The target is the archaeal UPF0175 protein APE_0276a.

Target sequence: MAGIGSRRIVIEVPEGLRVPPGELEKRLRIELALRLYEKGIASLGQARKIAGLSKWDFLELLAREGIPLHYSEEELKEDLEVAKKLAEK

Starting nanobody: QVQLVESGGGLVQAGGSLRLSCTASGRTSGIIAVAWFRQAPGKERDRVSAIDLISGSLWYHDSVKGRFTISRDNAKNTVYLQMNSLKPEDTAVYYCAAFQLLPDEGNLLRLYWGQGTQVTVSS

Computed backbone of the complex, before any changes:
């Protein structure tokens, strides 16, 4: 699996951030994943892994945040047409 | 706008079966996925199952694998949840939700919810 790996980075944050106890890491992962995805730095799969979320939880999050799904119009039209054919009328 | 209507809930004995339906109406083009959720009193809403209408892939929460089956009938704009071997802990309000992708709005993903249908499993 070429090009797949992970790195650990350590970021110190000030105390007193307004998050519930024990939820800081989860919150930071989610915020980072959303921003990297929105900016096109991370793919959908990479952002999901950073956030620690399932595909479905991440799609719900994108919908809530109003962040567009990165999908070409050609790819979307083709995929919607294939799904329509598989469903039968 | 998309309207979702659930049906098929009710009271059933443990070990029994129910089939839930989620029917979509309105501007239904661009619905790419549907999920079933449930919420018991005093608990958070949990995703139970989902279907990716583009790839056909299915997803189930571990607590329902082997007992619940999600399926679709696109001619009727309907997704089903067949619930077998029901347990009292399956008691909840069940909701369907639809993800709609809007290419004309920059690929925004909108999430629509039904009003829910009660499922009660008596021991």
């Amino acid at each position: 699996m070429a090009g797949i790996g992970s790195r650990r980075i350590v970021i110190e944050v000030p105390e007193g951030l307004r998050v519930p106890p024990g939820e800081l890491e989860k919150r930071l992962r989610i915020e980072l994943a959303l921003r990297l995805y929105e900016k096109g730095i991370a793919s959908l799969g990479q952002a999901r892994k950073i956030a620690g979320l399932s595909k479905w939880d991440f799609l719900e999050l994108l919908a809530r945040e109003g962040i567009p799904l990165h999908y070409s119009e050609e790819e979307l039209k083709e995929d919607l047409e294939v799904a329509k054919k598989l469903a039968e009328k | 706008q998309v309207q979702l209507v659930e049906s098929g809930g009710g009271l059933v004995q443990a070990g029994g079966s129910l089939r839930l339906s989620c029917t979509a109406s309105g501007r239904t083009s661009g619905i790419i996925a549907v999920a079933w959720f449930r919420q018991a009193p005093g608990k958070e809403r949990d995703r139970v199952s989902a279907i990716d209408l583009i790839s056909g892939s299915l997803w189930y929460h571990d607590s329902v694998k082997g007992r619940f089956t999600i399926s679709r009938d696109n001619a009727k704009n309907t997704v089903y949840l067949q619930m077998n071997s029901l347990k009292p802990e399956d008691t909840a309000v069940y909701y369907c939700a639809a993800f709609q992708l809007l290419p004309d709005e920059g690929n925004l993903l909108r999430l629509y919810w039904g009003q829910g249908t009660q499922v009660t499993v008596s021991s």

Every structure and outcome here reflects a computed view of the interface, and none was measured in a lab.

Round 1 changed the binder's Phe99 to Tyr and Leu109 to Arg, both in CDR3, and the mutant looked like a step backward in the prediction. Phe99 had rested against target Leu59 and Glu60, and Leu109 against Leu59 and Ala63. The variant could not be placed reliably. Added polarity may have suited this helix poorly, but neither mutation was isolated.

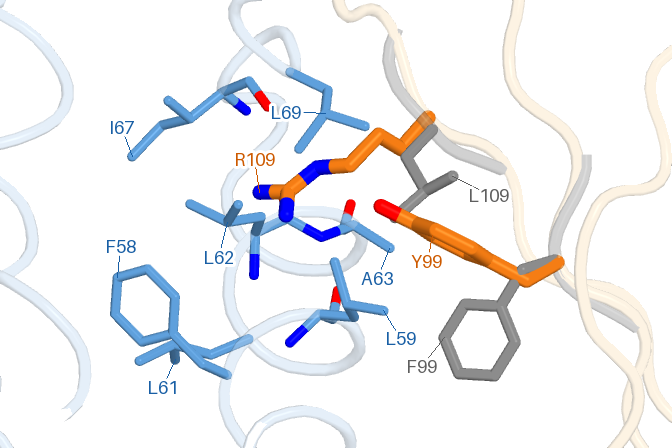
Phe99 to Tyr and Leu109 to Arg on the earlier pose, with old side chains gray, new ones orange and target residues, including Leu59 and Ala63, blue. In every panel, a dashed line is a polar contact in that particular model; only those that persist from model to model count as bonds in the text.

In round 2, the binder bearing Gly106 to Tyr was predicted to engage about as tightly as the best design so far. Both residues only grazed target Pro68, so the ring apparently found little to grip from this CDR3 position. Glycine stayed.

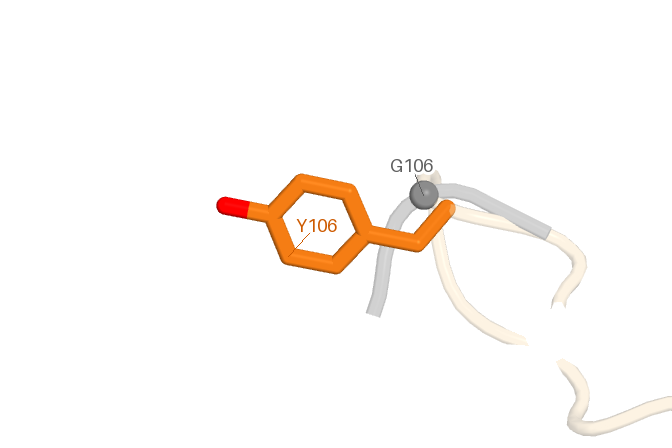
Gly106 to Tyr, with no target residue near enough to draw.

Round 3 paired Gly106 to Thr with Leu111 to Val in CDR3, and the modelled variant performed worse. Gly106 had only brushed target Pro68, and Leu111 target Glu60 and Ala63. With no dependable new pose, those faint contacts left the loss unexplained.

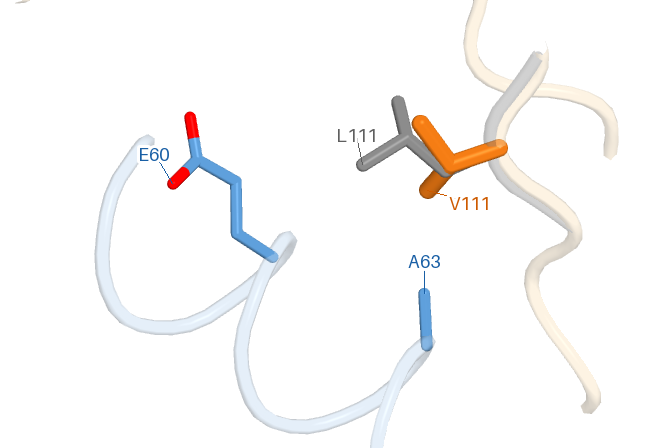
Leu111 to Val on the earlier pose, beside target Glu60 and Ala63.

Round 4 assessed Asn107 to Asp in CDR3, and the binder was predicted to underperform. Asn107 had paired backbone to backbone with target Leu69 and also hydrogen-bonded to the main chain of Leu69 and Tyr71. The new pose was uncertain, but aspartate's charged side chain cannot donate hydrogen bonds as the amide can, which probably mattered along this loop.

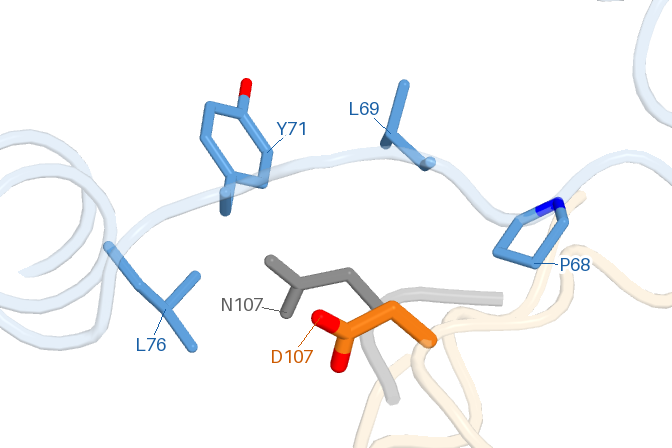
Asn107 to Asp, with target Pro68, Leu69, Tyr71 and Leu76.

In round 5, Leu101 to Asp destabilized the computed complex. This CDR3 leucine had nestled among target Leu69, Tyr71 and Leu76. No trustworthy pose emerged, though burying a charge in that hydrophobic patch would likely be costly.

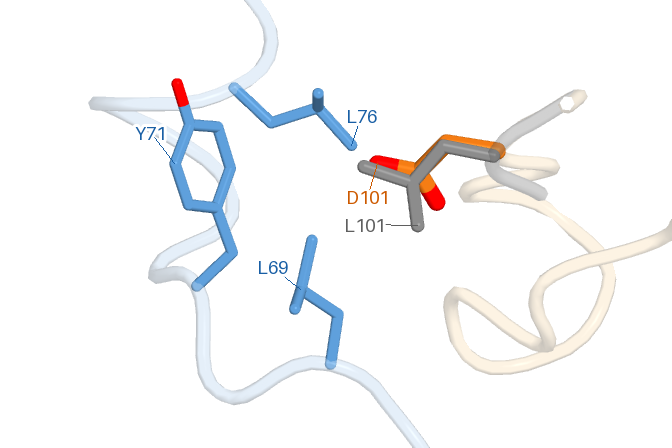
Leu101 to Asp on the earlier pose, among target Leu69, Tyr71 and Leu76.

The takeaway from round 6, Ile32 to Lys in CDR1, was that predicted binding deteriorated sharply. Ile32 had scarcely reached target Leu80, and the variant had no reliable placement. So slight a contact did not explain the loss; the isoleucine may have supported the binder's own loops.

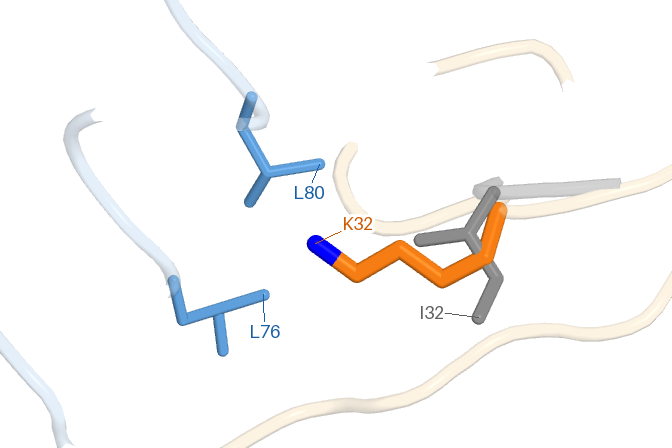
Ile32 to Lys on the earlier pose, near target Leu76 and Leu80.

Round 7's Leu101 to Val mutant looked like a wash in the prediction and was not kept. Valine only skimmed target Leu69 and Tyr71 and no longer reached Leu76. Set beside the aspartate result, this suggested that staying nonpolar mattered more here than filling the patch.

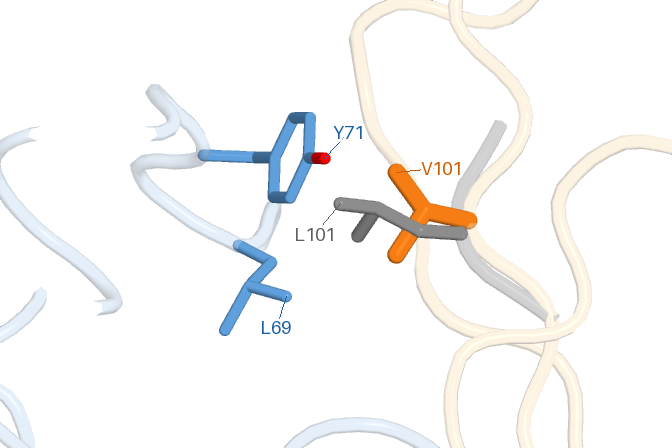
Leu101 to Val in the new pose, with target Leu69 and Tyr71.

In round 8, the binder bearing Ile54 to Val and Trp59 to Asp, both in CDR2, was predicted to engage more tightly. Like their predecessors, Val54 lay against target Asp79 and Asp59 against target Trp56. Framework Arg47 gained a hydrogen bond to target Ser54 and stopped packing against Asp57. Smaller side chains may have let the surfaces settle, though neither mutation could be credited alone. Both were carried forward.

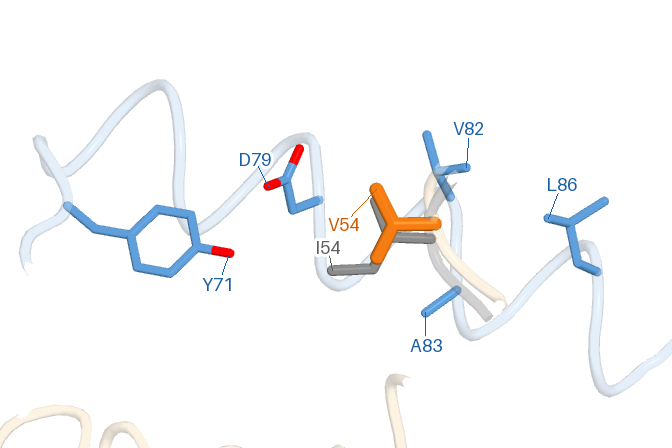
Ile54 to Val, with target residues including Tyr71, Asp79 and Ala83.

Round 9's Pro103 to Val variant, in CDR3, performed better in the model and was kept. Proline had lightly touched target Leu76 and Leu80, while valine found no consistent partner. Meanwhile, target Trp56 traded packing against the binder's Ala50, Asp52 and Asp59 for Ala35, Phe37 and Ala97. The benefit was probably indirect, with a less constrained loop allowing that tryptophan a different seat.

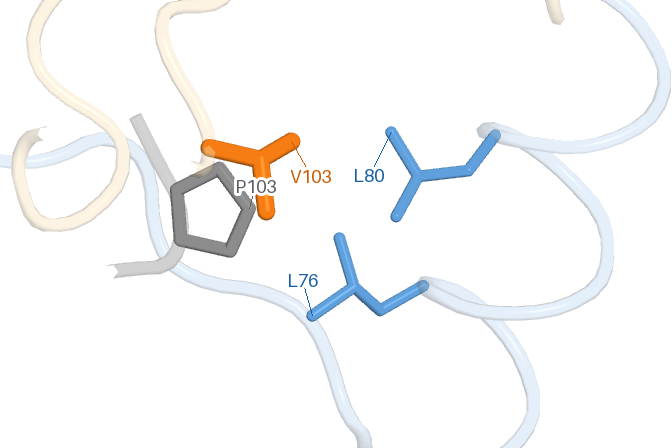
Pro103 to Val, near target Leu76 and Leu80.

Round 10 assessed Leu108 to Tyr with Leu109 to Arg, and the modelled binder underperformed the best design so far. In CDR3, Leu108 had covered target Gly66 and Pro68, and Leu109 target Leu59, Leu62, Ala63 and Leu69. In a different pose, Tyr108 made no lasting contact, while Arg109 met target Tyr71 and formed salt bridges with Glu75, Glu78 and Asp79. These apparently did not repay the lost hydrophobic packing.

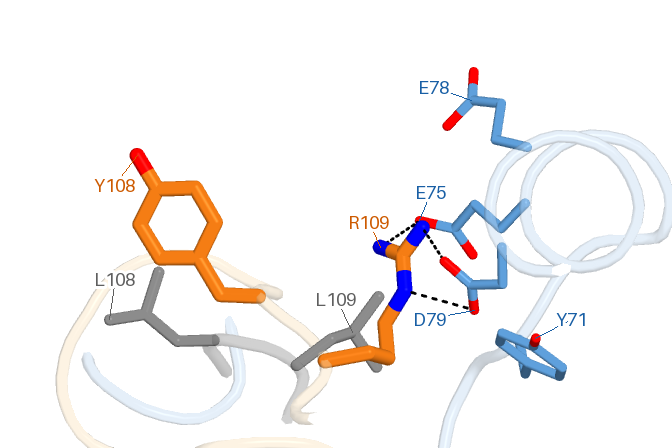
Leu108 to Tyr and Leu109 to Arg in the new pose, with target Tyr71, Glu75, Glu78 and Asp79.

In round 11, Ile32 to Phe greatly destabilized the predicted complex. Isoleucine had by then just grazed target Leu69, whereas the ring pressed against Leu59 and Leu80. The pose shifted, and target Trp56 returned to its former CDR2 partners. Since lysine had also fared badly, isoleucine's particular shape may have helped hold the binder in register.

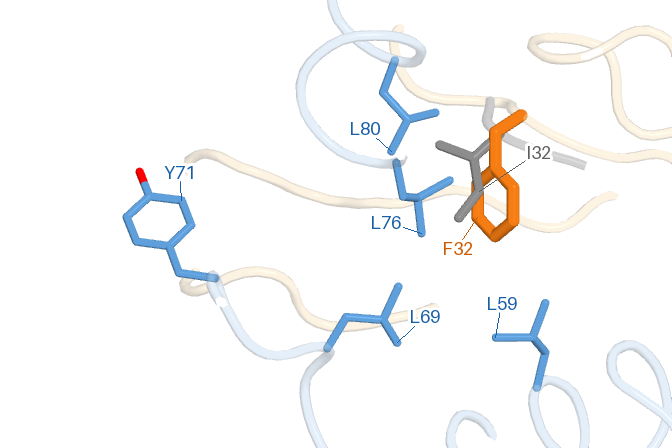
Ile32 to Phe, with target residues including Leu59, Leu69 and Leu80.

For round 12, Ala35 to Trp in CDR1 with Gly106 to Phe in CDR3, the takeaway was that expected binding fell steeply. The variant could not be positioned with confidence. Ala35 had sat against target Trp56, while Gly106 hardly met Pro68 and had tolerated tyrosine. Crowding at position 35 was therefore the likelier cause, although it was not tested alone.

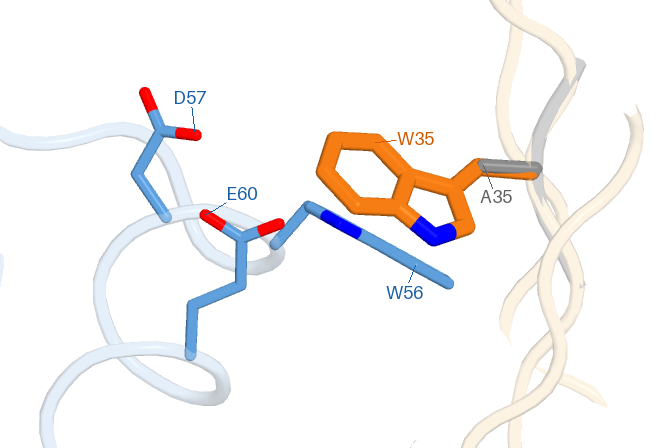
Ala35 to Trp on the earlier pose, with target Trp56, Asp57 and Glu60.

Round 13 tried Leu111 to Val alone, and the mutant looked like a large step backward in the prediction. Leu111 had come to pack against target Trp56, but valine met Glu60 instead. Trp56 left the binder's Ala35 and Phe37 for Ala50 and a hydrogen bond with Asp59, and Arg47 lost its bond to target Ser54. Leucine's reach seemed necessary to keep the tryptophan seated.

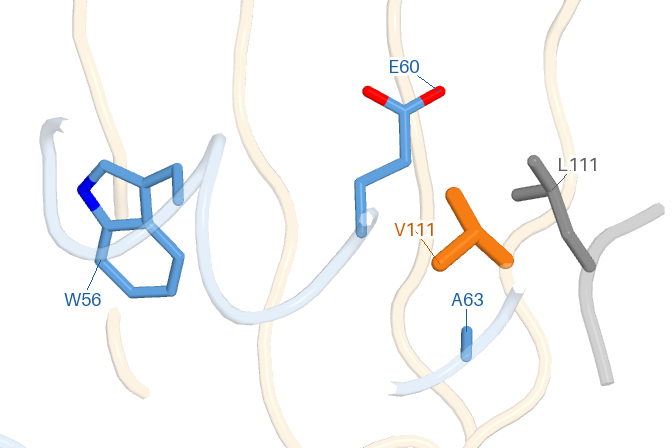
Leu111 to Val, with target Trp56, Glu60 and Ala63.

In round 14, the binder bearing Leu109 to Ile and Leu111 to Ile was predicted to engage less tightly. Ile109 kept target Ala63 and Leu69 but lost Leu59 and Leu62. Ile111 lay against target Glu60 and Ala63 instead of Trp56, which again reverted to its CDR2 partners. These isomers are similarly hydrophobic, so branching nearer the backbone probably spoiled the fit at one or both sites.

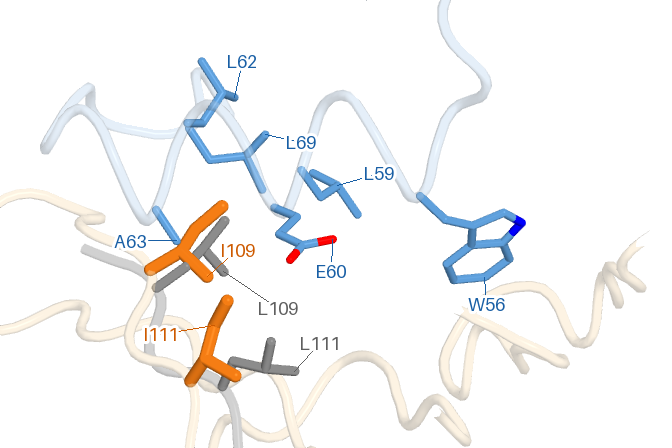
Leu109 to Ile and Leu111 to Ile, with target residues including Trp56, Leu59, Leu62 and Ala63.

Round 15's Ala33 to Met variant, in CDR1, performed better in the model and was carried forward. Alanine had contacted target Trp56, and methionine kept that contact while reaching Lys55. Its long, flexible side chain plausibly filled space along the lysine's nonpolar stem.

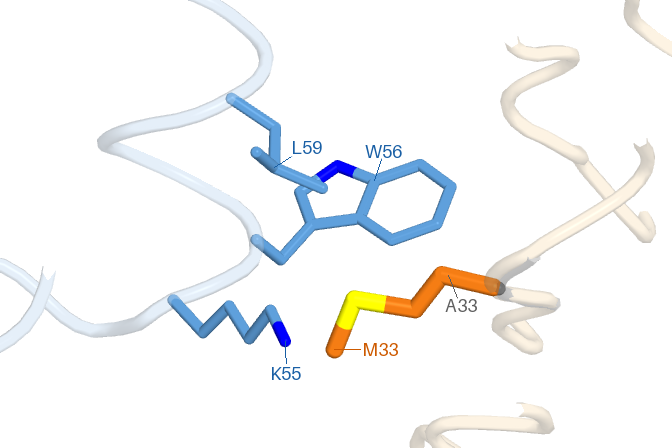
Ala33 to Met in the new pose, with target Lys55, Trp56 and Leu59.

Round 16 assessed Gly106 to Ala, and the binder was predicted to perform like the best design so far. Alanine, like glycine, only brushed target Pro68, consistent with a position at the interface's edge. It was not kept.

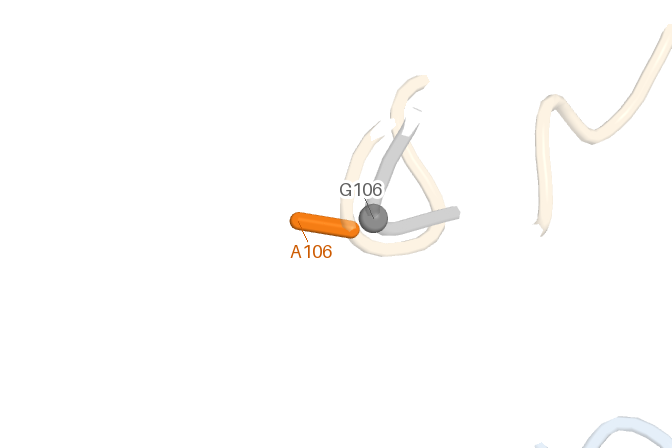
Gly106 to Ala, with no target residue close enough to show.

The best design overall carried Ala33 to Met, Ile54 to Val, Trp59 to Asp and Pro103 to Val. It was predicted to bind far better than the start, with a confidently modelled interface.

Final sequence: QVQLVESGGGLVQAGGSLRLSCTASGRTSGIIMVAWFRQAPGKERDRVSAIDLVSGSLDYHDSVKGRFTISRDNAKNTVYLQMNSLKPEDTAVYYCAAFQLLVDEGNLLRLYWGQGTQVTVSS

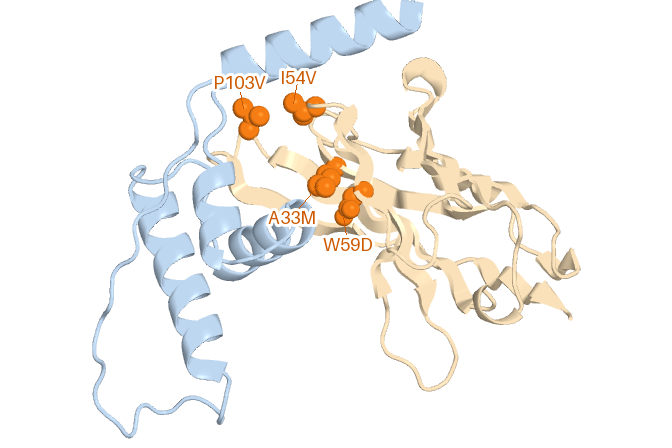
The whole final complex, with the target pale blue, the binder pale orange and the mutated side chains as orange spheres.

The predictions favored a binder that enclosed target Trp56 with Met33, Ala35, Phe37, Arg47, Ala97, Phe99 and Leu111. Methionine suited position 33, leucine suited 111, and 35 probably needed to stay small. Nearby, the binder's Arg47 and Asp52 formed salt bridges with target Asp57 and Lys55, respectively, and Val54 and Asp59 were favored as a pair.

Along the target's adjoining helix and loop, the models favored leucines at binder positions 108 and 109, a nonpolar residue at 101, and Asn107's amide against the backbone of target Leu69 and Tyr71. Valine was preferred to proline at 103, where it ended up against target Glu73, while 106 offered no gain. The predictions argued against replacing Ile32, putting aspartate at 101 or 107, and using beta-branched residues at 111. On the evidence of paired mutations only, they also disfavored arginine at 109 and bulk at 35.